# Side-chain swaps in a minibinder against a Porphyromonadaceae redoxin

The surface covered by this 77-residue minibinder lay at the C-terminal end of a redoxin from Porphyromonadaceae. It consisted mainly of one helix, on which charged residues surrounded a small nonpolar patch. All structures and binding effects described here were computed, and none was measured.

Target sequence: MNRIAVTMKGKPITLIGKTTRKGEEALRFYGMGRQLETISLEDFKNKNVLITSFLSVDIPACAAQLHRLDNIAKSLGKDLMIVAISCDLPYAQERFCEIEGIRNITMLSDYRDIDFGLKYGFLIDELRLLTQGIVIISKERKIKYVEYVPEVTQELSYDKLLAALEFLE

Starting binder sequence: GEDALERVLRKIRAGDFTLEAHDEAVRVMRDLARAGDKRRLRAVYEAVRDNSDLASSPEEKALVRSLFRIMRALKRQ

The two are predicted to dock like this:
């Protein structure tokens, strides 16, 4: 099992947690919703789930990415959930969504227990923030797509991830 | 035909992401979509998905992105 090499502005950063691989069974995880409620993967029954991991709603590039994913969510069918996860407090996530008009994605906070970050290998040890990436989980709870963005400031591989969504069974 | 599809798959698996290979793959994918051959279209998708990391130059990466865009569009039809 090889550790994924990731940089931030060209400097290596340390990802801790279990590296997620395509084909594996999806691990159960939970985070905190914007109303401070516990939300888990099991709450999205009978849905394909696209998880977008990101650093913070306070970073302009992350905000732009969330807007793009919100529009994608608006255009996709009812059997897909887009879940955005960061270590921001739920209060910051709620403020962001209200101010920016984010309506079609589910925000989760990993701030307290880092349950997603550790189980899926997205935690940046040096920052205690989640690195940028994507995990797509099928209705059968198999991992169908994983991206750890190699340089945190780069964009997601949208053409690749959108094709992966279109070819879900 | 099967020869065209087999050639496209062979080139993708070898990391041949030239414009010539791309255009041949697009033609084959369009033929498969018109024939309603979902299984073979998926096979092309899987080959590109599994070998896209072999694209190393900016030009090769752009052509791989083009293949993903076209496959997505064809799947929607």
């Amino acid at each position: 099992m090889n550790r994924i090499a990731v940089t931030m502005k060209g400097k290596p950063i340390t990802l801790i947690g279990k590296t997620t691989r395509k084909g594996e069974e999806a691990l159960r995880f939970y985070g905190m919703g914007r109303q401070l409620e516990t939300i888990s993967l099991e709450d999205f029954k009978n849905k394909n789930v696209l998880i977008t991991s990101f650093l913070s709603v306070d970073i302009p590039a992350c905000a732009a990415q969330l807007h793009r994913l919100d529009n994608i969510a608006k255009s996709l069918g009812k059997d897909l959930m887009i879940v955005a996860i960061s270590c921001d407090l739920p209060y910051a996530q709620e403020r962001f969504c209200e101010i920016e008009g984010i309506r079609n994605i589910t925000m989760l906070s990993d701030y307290r227990d880092i349950d997603f970050g550790l189980k899926y290998g997205f935690l940046i040890d040096e920052l205690r923030l989640l690195t940028q990436g994507i995990v797509i989980i099928s209705k059968e709870r198999k991992i169908k797509y994983v991206e750890y963005v190699p340089e945190v400031t780069q964009e997601l591989s949208y053409d690749k991830l959108l094709a992966a969504l279109e070819f879900l069974e | 035909g099967e020869d065209a599809l087999e050639r496209v798959l062979r080139k993708i698996r070898a990391g041949d992401f030239t414009l010539e290979a791309h255009d041949e793959a697009v033609r084959v994918m369009r033929d498969l979509a018109r024939a309603g051959d979902k299984r073979r279209l998926r096979a092309v998708y899987e080959a590109v998905r599994d070998n896209s990391d072999l694209a190393s130059s900016p030009e090769e990466k752009a052509l791989v992105r083009s293949l993903f865009r076209i496959m997505r569009a064809l799947k929607r039809q």

The target helix presented D159, K160, L162, A163, A164, E166 and F167, with K22 on a nearby loop. The binder faced these residues with its third and fourth helices. Every swap was made in the binder, and each mutant was compared with the template, meaning the best design up to that point.

## 1. Y45F

Y45F was predicted to be very harmful. In the template, Y45 on helix 3 lay against the target's A163 and F167. Phenylalanine kept the ring and removed only the hydroxyl, yet the mutant could not be placed reliably on the target. No hydrogen bond from that hydroxyl to the target had been seen, so the contacts left the loss unexplained.

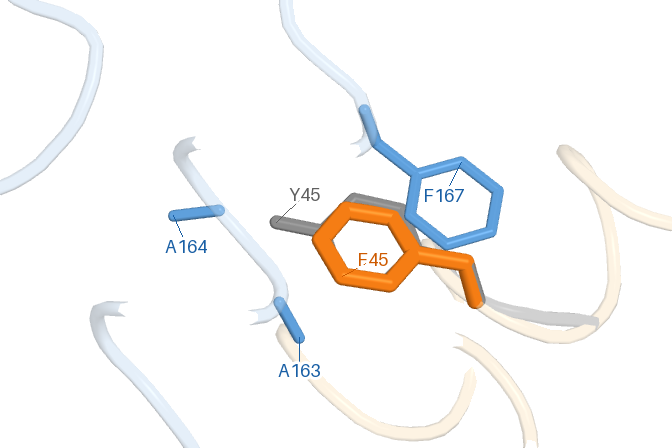
Y45F overlaid on the template's pose near target A163, A164 and F167, with the old side chain gray, the new one orange and target residues blue. Here and below, any dashes link polar atoms that lie close in one sampled model; the description keeps to bonds found in a majority of the models.

## 2. M71A

M71A was expected to hurt binding severely. M71 reached from helix 4 to the ring of target F167, and with alanine there the complex had no dependable arrangement. Shortening the side chain may have removed nonpolar cover that the ring needed in this setting.

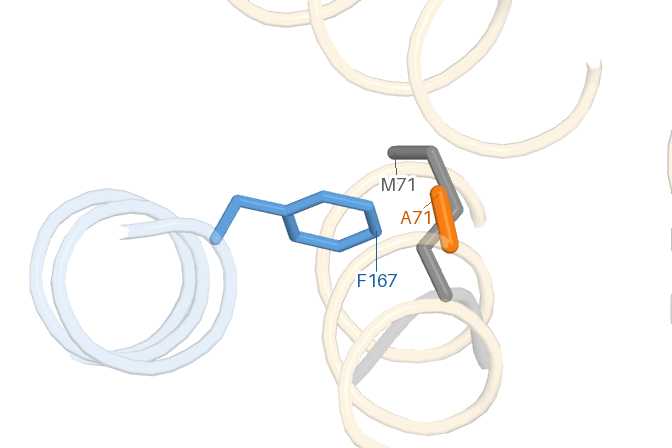
M71A overlaid on the template's pose beside target F167.

## 3. R10E, Y45F and M71A

Together, R10E, Y45F and M71A were predicted to impair binding greatly. R10, on helix 1, had no lasting contact with the target. Reversing its charge did not make up for the two swaps beside target F167, and the binder's position remained uncertain.

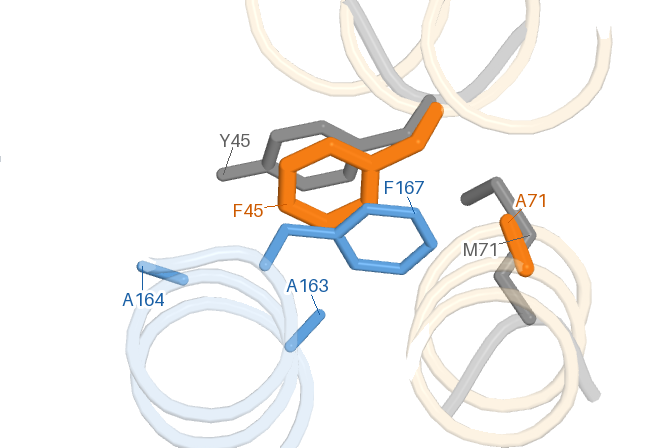
Y45F and M71A overlaid on the template's pose near target A163, A164 and F167.

## 4. R65A, R72T and K75E

A large predicted loss of binding followed R65A, R72T and K75E, all on helix 4. R65 had rested against target D159, R72 against L162 and E166, and K75 against E166 and F167. No clear binding mode survived. Removing three positive charges and adding a negative one opposite acidic residues was a plausible cause, although no single swap could be blamed.

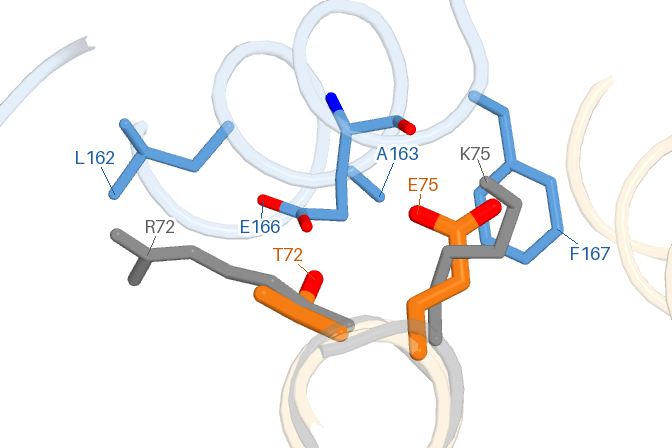
R72T and K75E overlaid on the template's pose near target L162, A163, E166 and F167.

## 5. R72T

R72T alone was predicted to improve binding greatly. The long arginine had lain across target L162 and E166. Threonine gave up L162, stayed against E166 and formed a hydrogen bond to the backbone of A163. A short hydroxyl-bearing side chain probably suited this close approach to the target helix, where alanine leaves the backbone accessible. This mutant became the template.

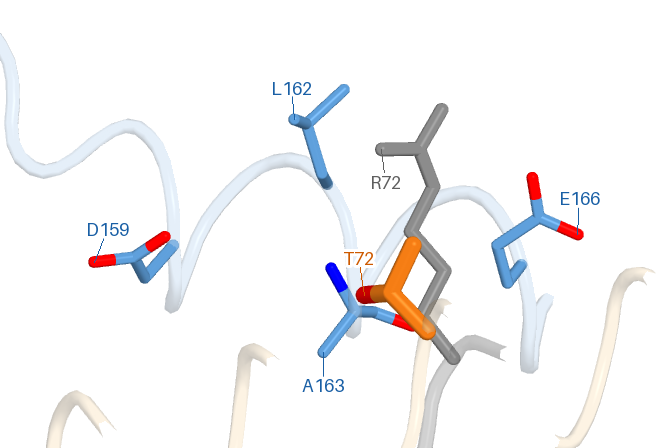
R72T with target D159, L162, A163 and E166.

## 6. L41I, R42H and Y45Q

The helix 3 swaps L41I, R42H and Y45Q were expected to hurt badly. In the new template, L41 touched target F167, while Y45 covered A163, A164 and F167. R42 lay against F167, hydrogen-bonded to its backbone and formed a salt bridge with the terminal E169. The mutant found no reliable placement, perhaps because histidine lacked arginine's reach and steady charge while glutamine offered no aromatic face.

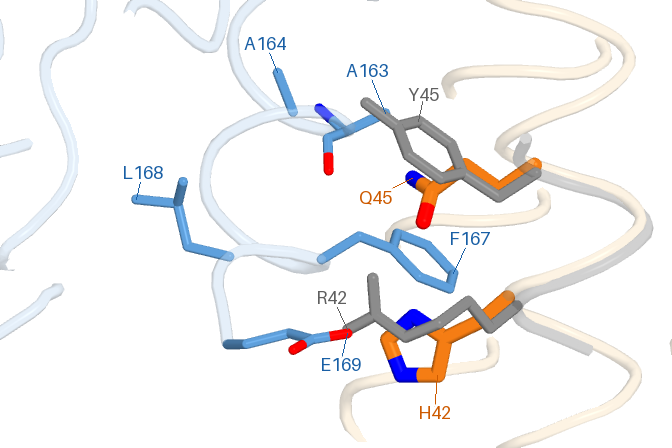
R42H and Y45Q overlaid on the template's pose near target A163, A164, F167, L168 and E169.

## 7. F68V

For F68V, the prediction was strongly harmful. The ring of F68, on helix 4, spanned target D159, K160 and A163. Valine is also nonpolar, but it was probably too short to cover this stretch, and the modelled complex lost its definition.

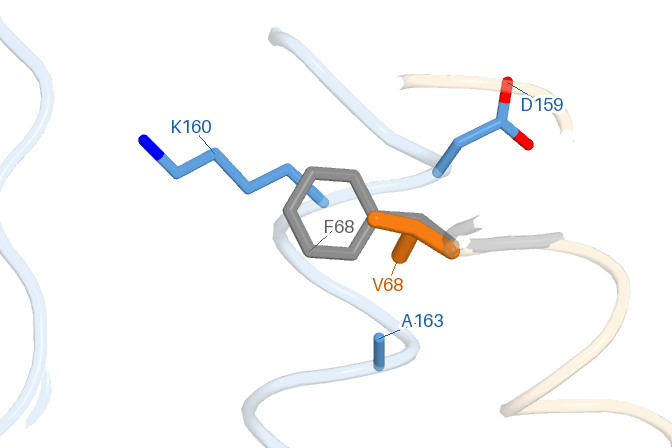
F68V overlaid on the template's pose near target D159, K160 and A163.

## 8. M71A

M71A, now in the presence of T72, was again predicted to impair binding severely. Methionine still touched target F167 in the template, and its replacement again left the binder without a convincing position. The threonine next door was not enough to make alanine acceptable.

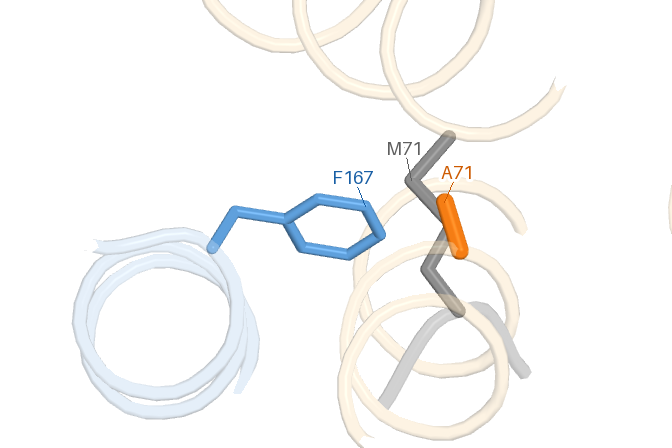
M71A overlaid on the template's pose next to target F167.

## 9. Y45Q, F68Y and K75L

Combining Y45Q, F68Y and K75L was expected to be highly harmful. Binder Y45 and F68 had flanked target A163, and K75 had lain along E166 and F167. The swaps made both aromatic positions more polar and removed a positive charge near E166. Any of these could have contributed to the absence of a well-defined complex.

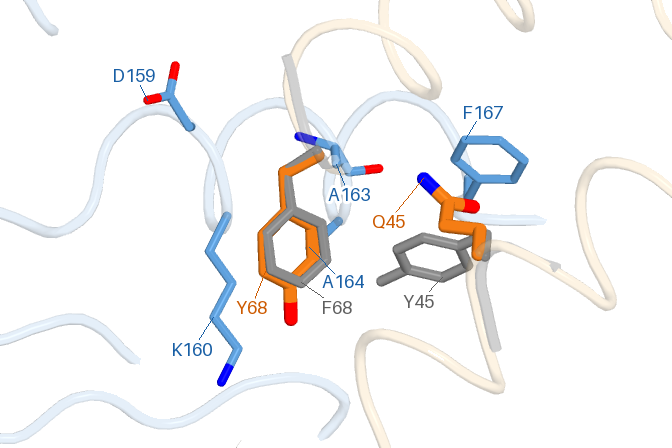
F68Y and Y45Q overlaid on the template's pose near target D159, K160, A163, A164 and F167.

## 10. F68Y

On its own, F68Y was predicted to hurt binding substantially. Tyrosine still touched target D159, K160 and A163, but the hydrogen bond from binder S52 to K160 disappeared. The added hydroxyl may have disturbed the surroundings of that lysine, so preserving the ring and its immediate partners was insufficient.

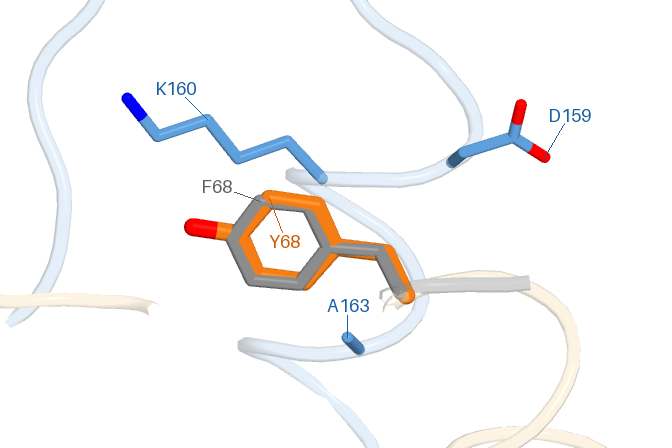
F68Y with target D159, K160 and A163.

## 11. Y45F, R49S and M71A

Y45F, R49S and M71A together were predicted to be helpful. On helix 3, R49 had held its positive charge close to target K22. Serine removed that repulsion, and position 49 now made a backbone hydrogen bond with target K160. F45 still covered A163, A164 and F167, and A71 still reached F167. Elsewhere, binder E46 gained a salt bridge with K22, and binder K75 a hydrogen bond to the backbone of E166.

Y45F and M71A had each been predicted to hurt in earlier settings, so relief of the charge conflict was an attractive explanation. R49S was never tested alone, however, and the gain belonged to the combination. All three swaps entered the template.

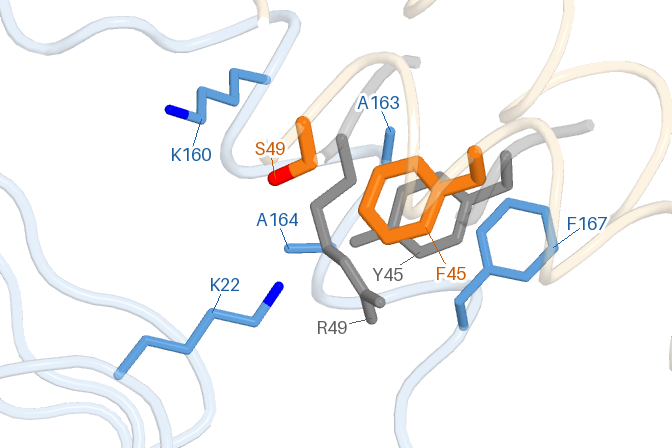
Y45F and R49S with target K22, K160, A163, A164 and F167.

## 12. S52R

S52R was expected to impair binding heavily. S52, on helix 3, had hydrogen-bonded to target K160, and the arginine mutant had no trustworthy placement. A bulky positive side chain in place of a small hydrogen-bond acceptor probably crowded and repelled the lysine.

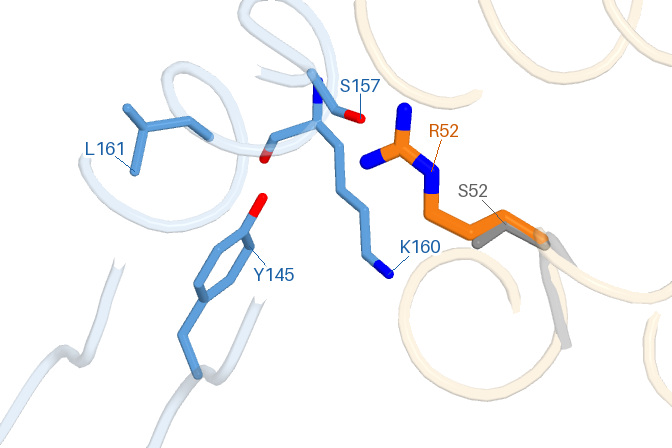
S52R overlaid on the template's pose near target Y145, S157, K160 and L161.

## 13. F68D

Predicted binding fell sharply with F68D, and no clear complex emerged. Aspartate removed the broad ring that had covered target D159, K160 and A163. It also brought a negative charge toward D159, which the nearby K160 apparently could not offset.

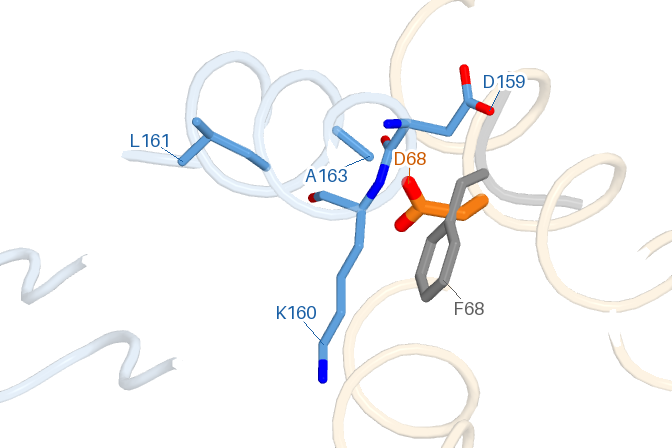
F68D overlaid on the template's pose near target D159, K160, L161 and A163.

## 14. R42H, F68W and R69D

R42H, F68W and R69D were jointly predicted to be very harmful. Binder R42 and R69 had formed salt bridges at opposite ends of the site, with target E169 and D159 respectively. Histidine probably weakened the first, aspartate set like charges together at the second, and tryptophan may have overfilled the space at position 68. The mutant's placement was too uncertain to separate these effects.

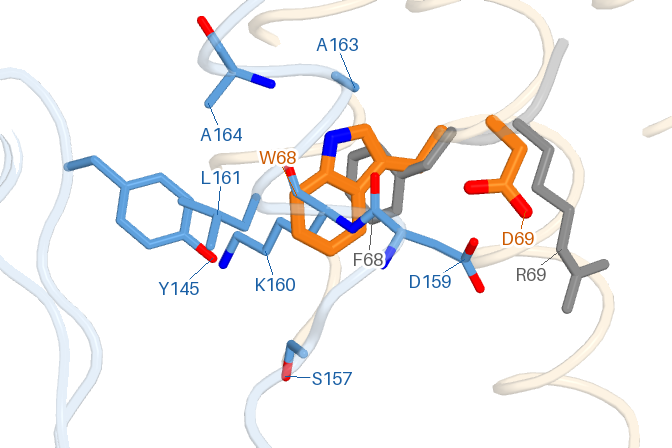
F68W and R69D overlaid on the template's pose near target Y145, S157, D159, K160, L161, A163 and A164.

## 15. T72D

T72D was expected to hurt considerably, and the binder no longer settled in a definite position. Threonine had hydrogen-bonded to the backbone of target A163 and touched E166. Aspartate is similarly short, but its carboxylate cannot donate a hydrogen bond to a backbone carbonyl and would likely repel E166.

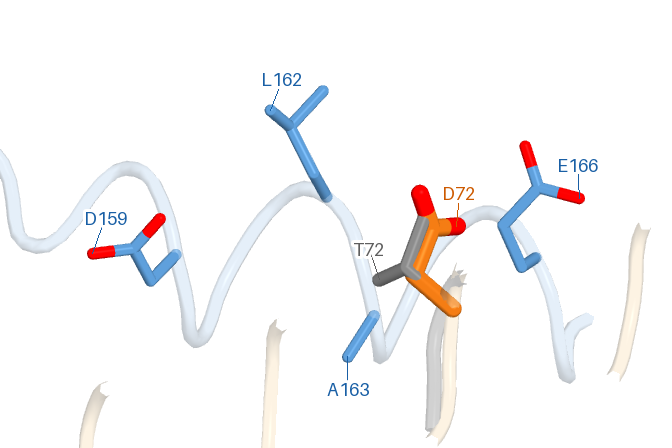
T72D overlaid on the template's pose near target D159, L162, A163 and E166.

## 16. R42E, F68M and A71M

The set R42E, F68M and A71M was predicted to impair binding severely. Glutamate replaced the binder's positive partner for target E169 with a like charge, and a flexible chain replaced the flat ring over D159, K160 and A163. Restoring methionine beside target F167 did not compensate. With no reliable complex, the share of each swap remained unknown.

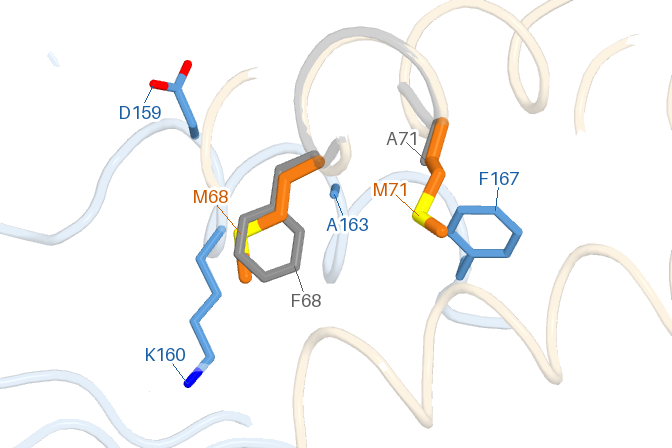
F68M and A71M overlaid on the template's pose near target D159, K160, A163 and F167.

## 17. D50N, R65L and F68L

D50N, R65L and F68L were expected to do great harm to binding. Asparagine removed the charge behind D50's salt bridge with target K22, while leucines replaced the arginine beside target D159 and the ring over D159, K160 and A163. Poorer charge pairing and reduced coverage may both have left the binding mode unresolved.

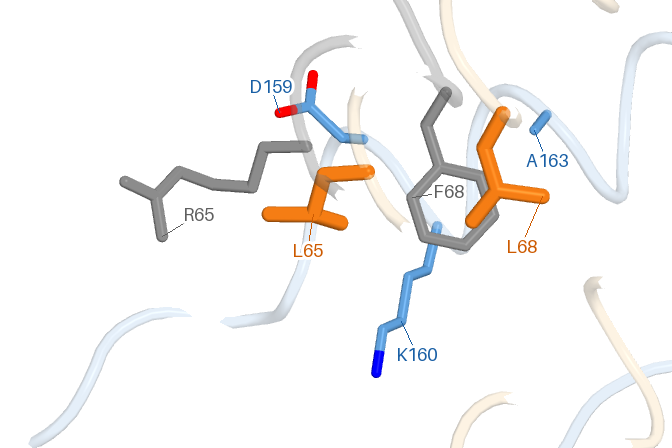
F68L and R65L with target D159, K160 and A163.

## The best design and what the target favored

Mutant 11 was the best design overall, carrying Y45F, R49S, M71A and R72T. It was predicted to bind far better than the starting design, and its interface was modelled with confidence.

Final binder sequence: GEDALERVLRKIRAGDFTLEAHDEAVRVMRDLARAGDKRRLRAVFEAVSDNSDLASSPEEKALVRSLFRIATALKRQ

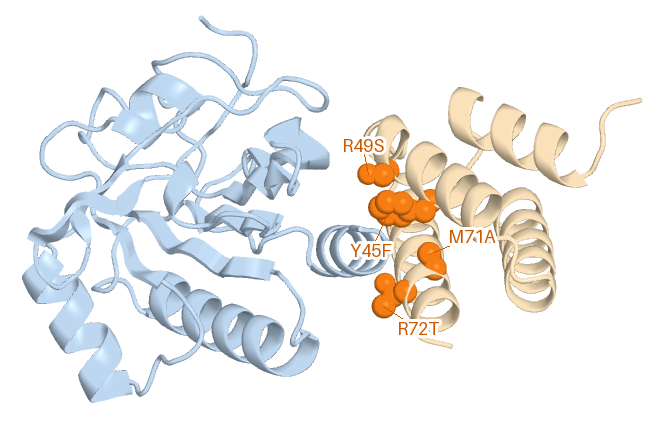
The whole final complex, with the target pale blue, the binder pale orange and side chains that differ from the start shown as orange spheres.

The predictions favored a nonpolar center, with binder L41, F45 and A71 around target F167, and F45 and F68 flanking target A163. Position 68 appeared to need phenylalanine: valine, tyrosine and aspartate each hurt alone, and tryptophan, methionine and leucine appeared only in harmful combinations. F45 and A71 were favored only alongside S49 and T72.

Where the binder approached the target helix, small neutral polar side chains were preferred: T72 at the backbone of A163, and S49 and S52 beside K160. Around the edge, the best model paired opposite charges, with binder R42 facing target E169, R65 and R69 facing D159, K75 and R76 facing E166, and E46 and D50 facing K22. Evidence for these pairings came from contacts and combined swaps, so their individual importance was uncertain.

Overall, the predictions argued against positive side chains near target K22 or K160, negative ones near D159, E166 or E169, and any of the tested replacements for the binder's ring at position 68.